# Sequence variation in a minibinder against the bacterial toxin RelG

The chosen site on the bacterial toxin RelG posed a mixed chemical problem. Helices carrying exposed nonpolar side chains, bordered by charged ones, lay beside a strand with backbone groups available for hydrogen bonding. A partner had to cover the greasy surface without stranding the polar groups around it.

Target sequence: MAAYSIFLKESVRKDLESIPKSDLQRIMVRIGSLADDPRPTGCEKLSGQEKYRLRQGNYRIIYSIQDAELTIWVVKVGHRREVYRS

Starting binder, 93 residues: MSKERKEAWRGLMEFLNALFLEFLGSKDFEEAVSAAIEFLIELLKNDKDIDKKEVLKQLDELEKFIKKNKDASERFKEKYRKLKEALLKLIKQ

A model of the two together, with the target as the first chain:
Amino acid sequence: MAAYSIFLKESVRKDLESIPKSDLQRIMVRIGSLADDPRPTGCEKLSGQEKYRLRQGNYRIIYSIQDAELTIWVVKVGHRREVYRS
Amino acid sequence: MSKERKEAWRGLMEFLNALFLEFLGSKDFEEAVSAAIEFLIELLKNDKDIDKKEVLKQLDELEKFIKKNKDASERFKEKYRKLKEALLKLIKQ
């Protein structure tokens, strides 16, 4: 089974600026695990798109999967209470 | 962001990807991710706020990790070298 390459969209850099270091560690470990299992237990497919939501503590990781390219793009990381802020 | 910080960011993202693929599931994985987070935190700062001494300290720690993992793939080692080069350019200005 081929492993997936993982990339963070440029806008995610801004998402990460406010995240405490310990949460950032847990988030990046969780993101890294997607390389071997892009659709883990607990992920939620968002309707109408090839996008998925995965929880890590109080944060949500939004990512897309491009199976033909074996590529995952992390497109947003946000606190669950801040989902309405763009 | 300066050209050098943009290149360091790109190098870090490529290094993180290689690190995920190389070490997922190993005992060293979380230690390696922790080291990469230190560079991530520095690169999220404005250019003039980057702490050159901290970057150098973290590069020394990462070098020890790389030497401990001599059997790592050439792909991973190349991504480390590119990241190191980009970070050194960033702090040398």

The binder met this site with its first two helices and the loop between them. All structures and effects on binding described here came from a predictive model, and none was measured. Each variant was built from the parent sequence, meaning the best design up to that point, and compared with it. Mutations always refer to the binder.

## 1. E30L

Binder Glu30, in the second helix, only grazed target Gln25 and Val29. Its replacement by leucine was strongly disfavored by the calculation, and no reliable pose emerged. Such slight contacts did not explain the result, although the exposed position may have suited a charged side chain.

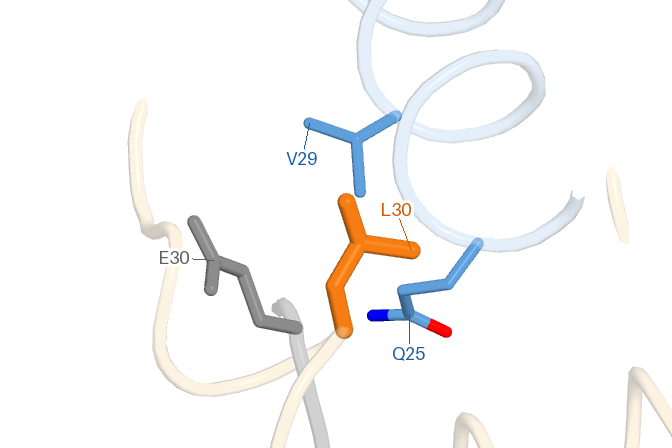
E30L overlaid on the parent pose near target Gln25 and Val29, with the old side chain in gray, the new one in orange and target residues in blue. The close-ups each come from a single predicted structure, whose polar contacts are dashed; the text counts only contacts that most of the models share.

## 2. L21P and E38I

Binder Leu21, in the first helix, rested on target Ala3, while binder Glu38, in the second, formed a salt bridge with target Lys21. The double mutant was far less likely to bind, by the model, and could not be placed with confidence. Proline tends to disrupt helices and isoleucine cannot form a salt bridge, so either could have been responsible.

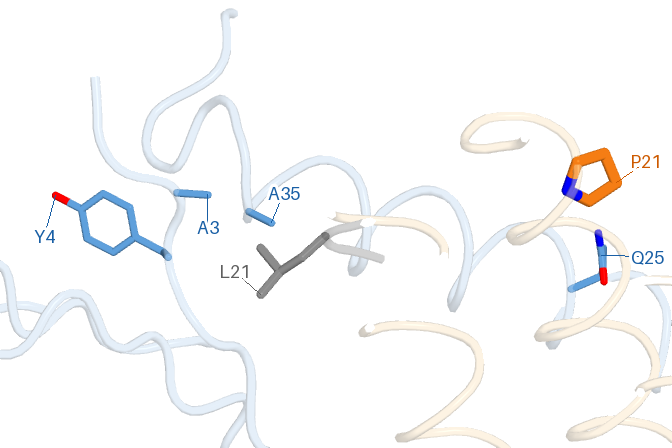
L21P overlaid on the parent pose, with target Ala3, Tyr4, Gln25 and Ala35.

## 3. F29I and L44Y

At opposite ends of the second helix's binding face, binder Phe29 lay against target Val29 and binder Leu44 against target Arg13, Leu16 and Glu17. This variant underperformed badly in silico, leaving its pose uncertain. Isoleucine may have lacked the reach of the ring, or tyrosine may have crowded the leucine site.

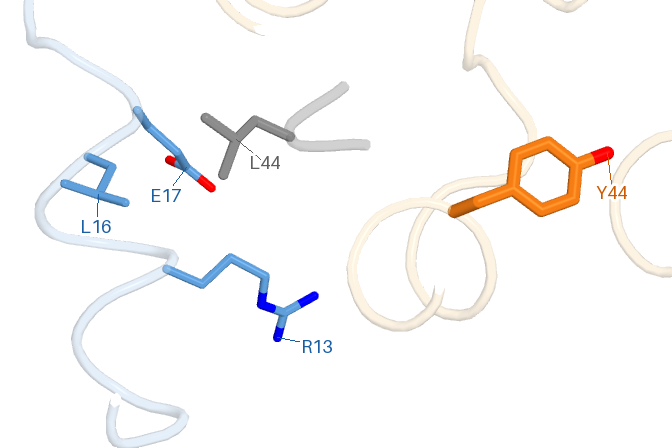
L44Y overlaid on the parent pose, with target Arg13, Leu16 and Glu17.

## 4. M13N

Binder Met13, in the first helix, packed against Leu8 of the target strand. Asparagine here was expected to reduce affinity sharply, and no dependable complex was obtained. In this background, the shorter polar group apparently did not make up for the lost nonpolar contact.

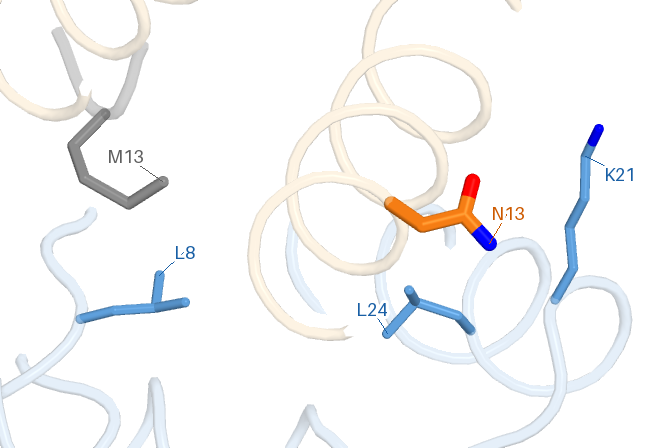
M13N overlaid on the parent pose, with target Leu8, Lys21 and Leu24.

## 5. M13S

The same methionine, which covered target Leu8, was changed to serine. The calculation heavily disfavored the variant and gave no trustworthy pose. As with asparagine, a small polar side chain probably left the leucine poorly covered.

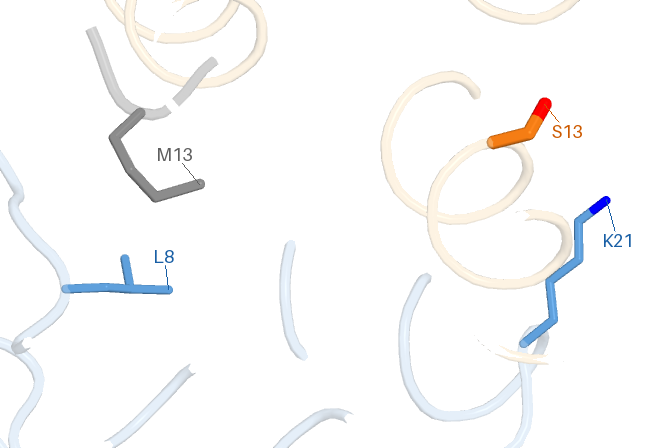
M13S overlaid on the parent pose, with target Leu8 and Lys21.

## 6. M13N and L21K

Two nonpolar residues of the first helix were replaced together: Met13, which touched target Leu8, and Leu21, which touched target Ala3. The pair was expected to enhance affinity and became the parent sequence.

Binder Asn13 lay against target Phe7 and Leu8 and hydrogen-bonded to the Leu8 backbone. Binder Lys21 contacted target Ala2 and Ser5, with a hydrogen bond to the serine. Binder Trp9 also reached target Leu8, although binder Leu24 and Val33 lost contact with target Asp36 and Val29, respectively. Since M13N alone had fared poorly, lysine made the difference in the asparagine background, perhaps by holding the helix where asparagine could meet the strand. L21K was never tested alone.

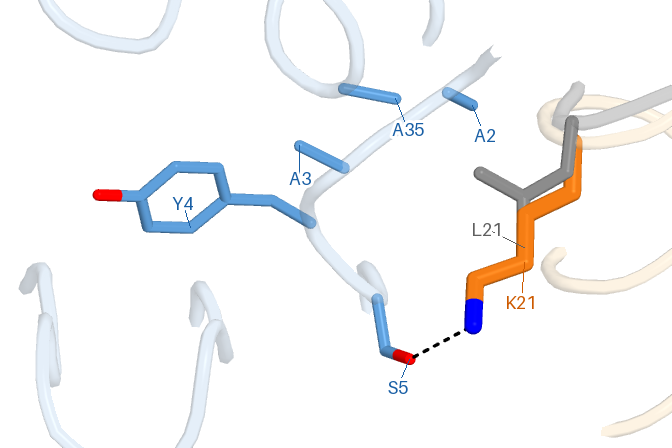
L21K beside target Ala2, Ala3, Tyr4, Ser5 and Ala35.

## 7. N17S

Binder Asn17, midway between those positions, touched target Ser5 and Phe7 and hydrogen-bonded to the backbone of target Ile6. The serine variant outperformed the parent sequence in silico and replaced it.

Ser17 kept the hydrogen bond and the Phe7 contact while giving up Ser5. Elsewhere, binder Leu24 regained target Asp36, binder Phe29 reached target Gly32, and binder Glu30 gained a backbone hydrogen bond with target Gln25, while a bond from binder Ser34 to that glutamine was lost. A smaller side chain making the same bond to the strand may have let the helices settle more comfortably.

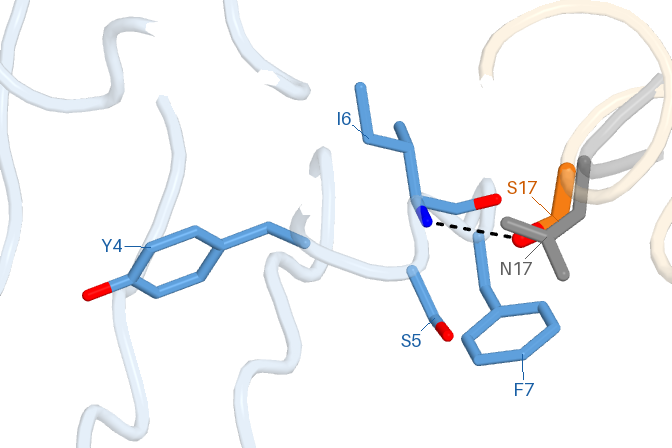
N17S beside target Tyr4, Ser5, Ile6 and Phe7.

## 8. E30M and L43T

Binder Glu30 now shared a backbone hydrogen bond with target Gln25, whereas binder Leu43, farther along the second helix, scarcely reached target Arg13. Mutating both made binding much less likely, by the model. The binder shifted, neither new residue held a persistent target contact, and binder Lys21 lost its bond to target Ser5. The result echoed E30L, but threonine, which is less suited to helices than leucine, could also have contributed.

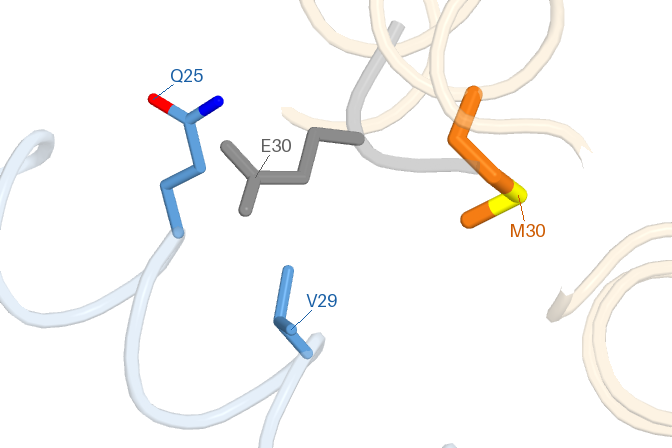
E30M with target Gln25 and Val29.

## 9. N13Q and S34Q

Binder Asn13 contacted target Phe7 and Leu8 and bonded to the Leu8 backbone, and binder Ser34 had a backbone hydrogen bond with target Gln25. Glutamine at both positions was strongly disfavored by the calculation. Gln13 kept the bond to Leu8 but lost Phe7, and Gln34 merely brushed target Lys21 and Gln25. The pose moved and lost packing at target Met28, Val29 and Gly32, suggesting that one or both longer side chains held the binder away from that helix.

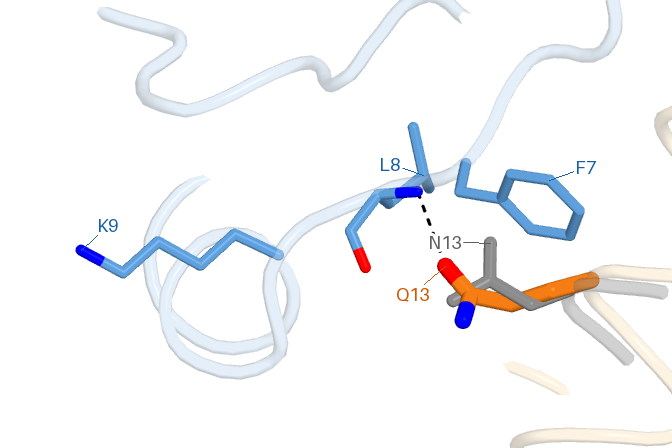
N13Q with target Phe7, Leu8 and Lys9.

## 10. W9Q

Binder Trp9, early in the first helix, spanned target Leu8, Glu10 and Arg13. Glutamine in its place was expected to reduce affinity greatly, and the model found no convincing pose. An indole can both cover a leucine and lie against an arginine, a broad contact that a narrow amide probably could not reproduce.

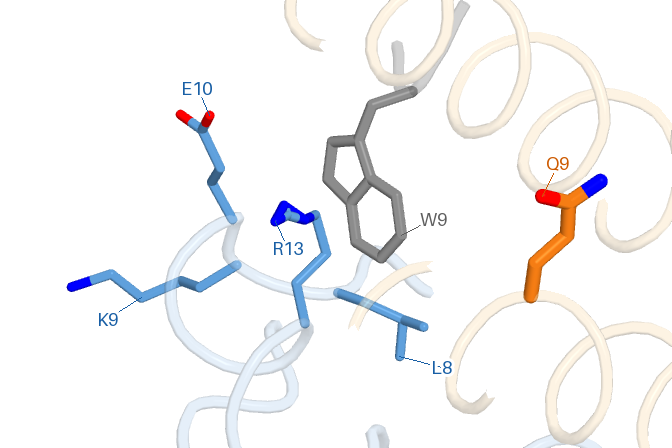
W9Q overlaid on the parent pose, with target Leu8, Lys9, Glu10 and Arg13.

## 11. N13L and L44M

This variant changed binder Asn13, which bonded to the target strand, and binder Leu44, which sat against target Arg13, Leu16 and Glu17. It underperformed in silico by a wide margin. Leu13 still touched target Leu8 but lost Phe7 and the hydrogen bond, while Met44 kept target Leu16 and Glu17 but not Arg13. Either loss could have mattered, and nonpolar character alone appeared insufficient.

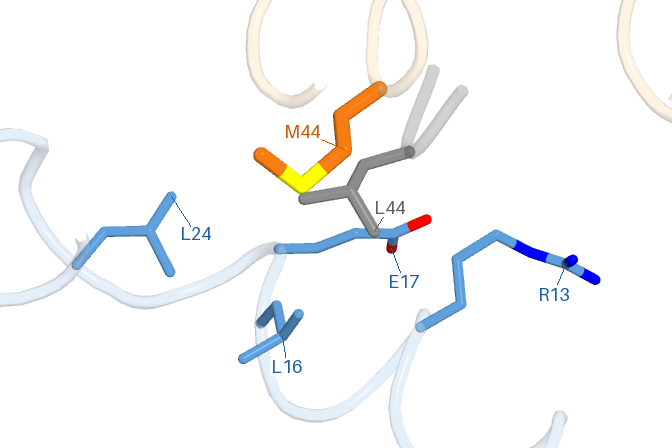
L44M with target Arg13, Leu16, Glu17 and Leu24.

## 12. E30N and E38K

Two glutamates of the second helix were mutated: Glu30, with its backbone hydrogen bond involving target Gln25, and Glu38, the salt-bridge partner of target Lys21. The variant was less likely to bind, by the model, though the setback was milder than the preceding ones. Asn30 only skimmed target Gln25 and Val29, Lys38 found no lasting partner, and binder Val33 lost target Met28 and Val29. Exchanging an attractive charge for a repulsive one near the target lysine was a plausible cause, but was not isolated.

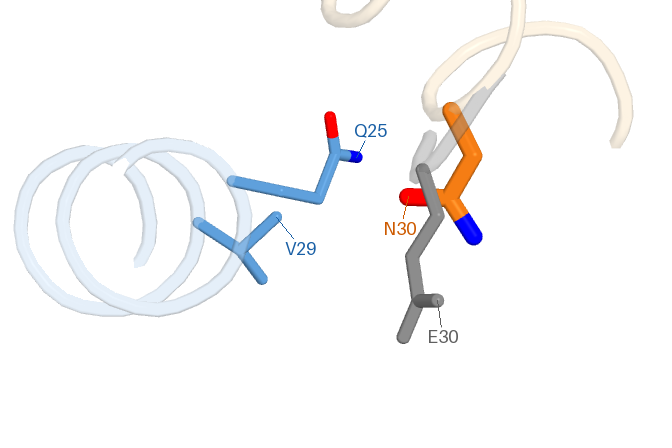
E30N with target Gln25 and Val29.

## 13. M1K and N13R

Binder Met1, at the flexible N terminus, lay against target Glu10 and Arg13, and binder Asn13 engaged target Phe7 and Leu8. Introducing positive charges at both sites was heavily disfavored by the calculation. The pose changed, neither new side chain maintained a target contact, and binder Trp9 and Ser17 lost packing along the strand. Arginine may have been too long for its site, or the added charge may have been repelled by target Arg13.

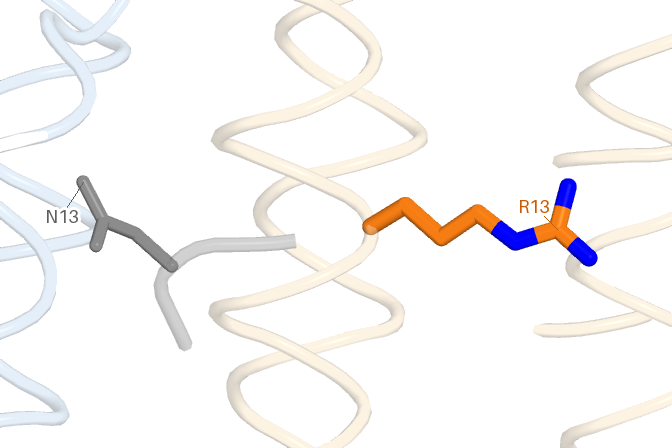
N13R, with the parent binder overlaid on the variant's pose.

## 14. K21R and E30F

In the parent sequence, binder Lys21 touched target Ala3 and Tyr4 and hydrogen-bonded to target Ser5, while binder Glu30 lay at target Gln25. A large reduction in affinity was expected for the double mutant. Arg21 contacted Ala3 and Ser5 without the hydrogen bond, Phe30 had no consistent partner, and neighboring binder Phe29 and Val33 lost packing. Preserving the charge at position 21 had not preserved its bond, although the loss of Glu30 might have explained the outcome by itself.

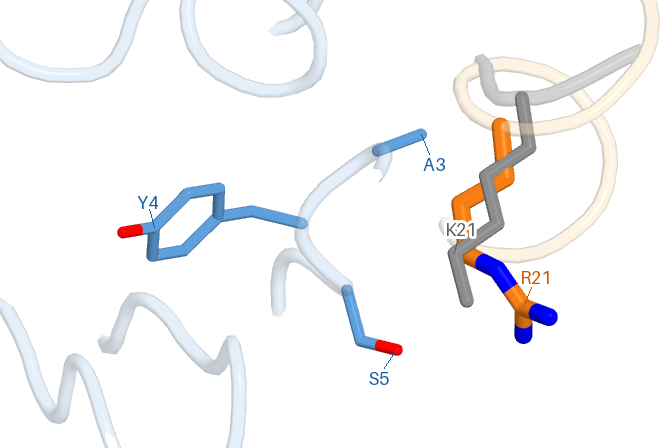
K21R with target Ala3, Tyr4 and Ser5.

## 15. K21I and I37L

Binder Lys21, bonded to target Ser5, was mutated along with binder Ile37, which packed against target Leu24, Gln25 and Met28. The resulting design markedly underperformed in silico. It adopted a different pose in which neither new residue stayed in contact with the target. Isoleucine could not supply the lysine's hydrogen bond, and leucine's different branching may have fitted poorly at position 37.

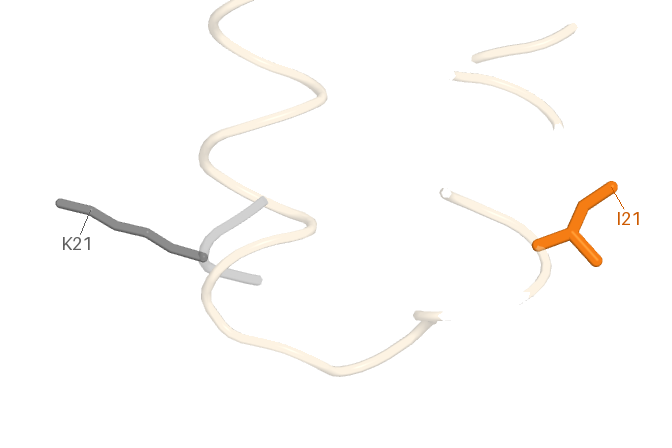
K21I, with the parent binder overlaid on the variant's pose.

## 16. L16Y

Binder Leu16, in the first helix, rested against target Met28. With tyrosine there, binding was far less likely, by the model, and no pose was well supported. A larger ring with a polar hydroxyl was probably hard to accommodate in this nonpolar part of the interface.

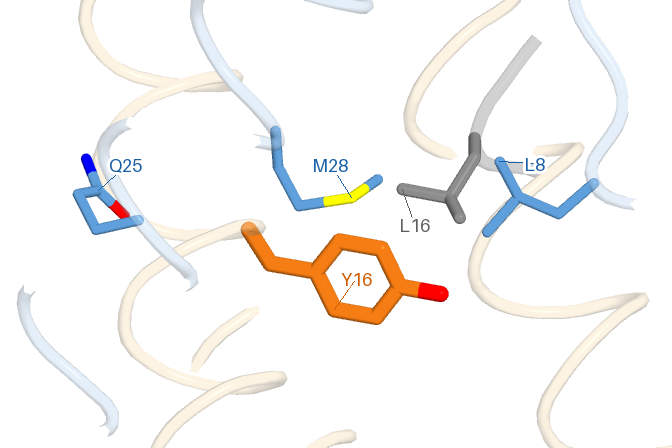
L16Y overlaid on the parent pose, with target Leu8, Gln25 and Met28.

## 17. L16A and L44I

Two binder leucines were changed: Leu16, against target Met28, and Leu44, against target Arg13, Leu16 and Glu17. The calculation strongly disfavored the pair and did not settle on a pose. Alanine may have left a cavity, which together with L16Y would suggest a narrow size preference, but the altered branching at position 44 could also have been responsible.

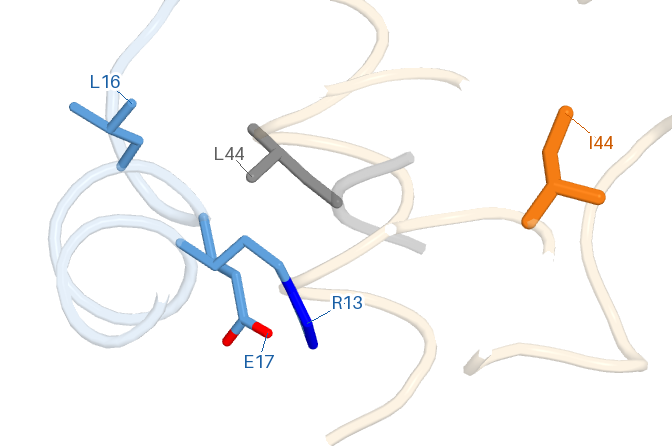
L44I overlaid on the parent pose, with target Arg13, Leu16 and Glu17.

## 18. N13L and L44F

Binder Asn13, bonded to the backbone of target Leu8, again became leucine, this time with phenylalanine replacing binder Leu44 beside target Arg13, Leu16 and Glu17. Affinity was expected to fall steeply. Leu13 retained only the Leu8 packing, Phe44 lost Arg13 as methionine had, and binder Trp9 lost target Leu8 and Glu10. The shared N13L mutation could have accounted for both this result and variant 11, leaving the separate effect of position 44 unresolved.

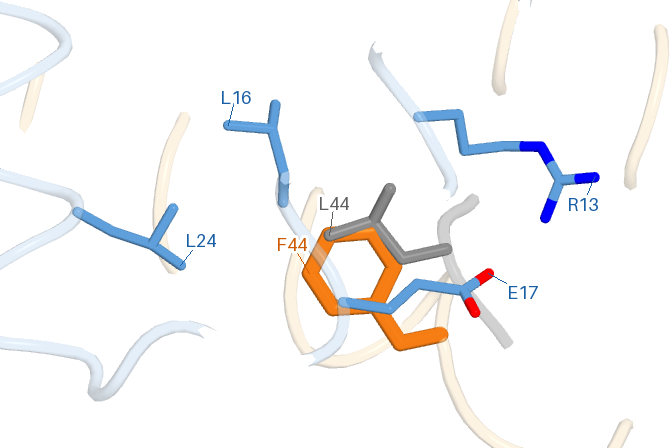
L44F with target Arg13, Leu16, Glu17 and Leu24.

## 19. L24Y and I37V

Binder Leu24, in the loop between the helices, touched target Ser33 and Asp36, and binder Ile37 touched target Leu24, Gln25 and Met28. This combination was favored by the calculation and became the parent sequence.

Tyr24 lay over target Gly32 and Ser33, while Val37 kept target Leu24 and Met28 but released Gln25. Binder Lys21 gained contacts with target Met1 and Ala2, including a hydrogen bond between its backbone and that of Ala2, although binder Phe29 lost Gly32 and binder Val33 lost Met28. A glycine leaves a flat helical surface that suits an aromatic ring, and valine preserved isoleucine's branching with less bulk. Either change might have improved the fit.

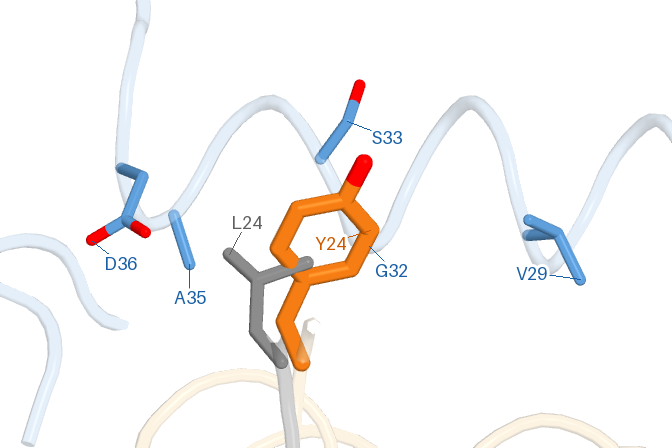
L24Y with target Val29, Gly32, Ser33, Ala35 and Asp36.

## The resulting design

Variant 19 was the best design overall, carrying M13N, N17S, L21K, L24Y and I37V. It far outperformed the starting binder in silico, and its interface was predicted with confidence.

Final binder: MSKERKEAWRGLNEFLSALFKEFYGSKDFEEAVSAAVEFLIELLKNDKDIDKKEVLKQLDELEKFIKKNKDASERFKEKYRKLKEALLKLIKQ

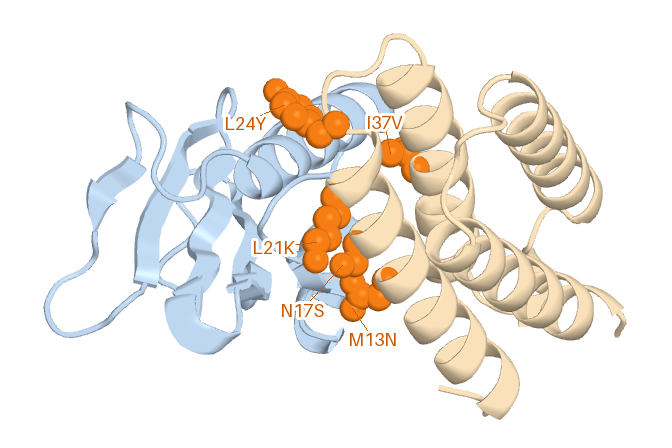
The final complex, with the target in pale blue, the binder in pale orange and side chains differing from the start as orange spheres.

## What the predictions favored against RelG

Along the target strand, the predictions favored a row of hydrogen-bonding binder residues: Asn13 to the Leu8 backbone, Ser17 to the Ile6 backbone and Lys21 to Ser5. Asparagine was favored only in the company of that lysine. Binder Trp9 supplied a broad aromatic surface over target Leu8, Glu10 and Arg13.

Against the target helices, the favored design used closely sized nonpolar groups. Binder Leu16, Phe20 and Val37 surrounded target Met28, binder Tyr24 covered target Gly32, and binder Phe29 and Val33 met target Val29. Binder Leu40, Ile41 and Leu44 continued the surface across target Leu24 and Leu16. At the rim, the design retained binder Glu30 near target Gln25 and binder Glu38 opposite target Lys21.

The clearest changes to avoid, each tested alone, were glutamine for Trp9, tyrosine for Leu16, leucine for Glu30, and a small polar residue at position 13 without Lys21. Replacements of Asn13, Lys21, Glu38 and Leu44 were also disfavored, but only ever in pairs, so those preferences remained less certain.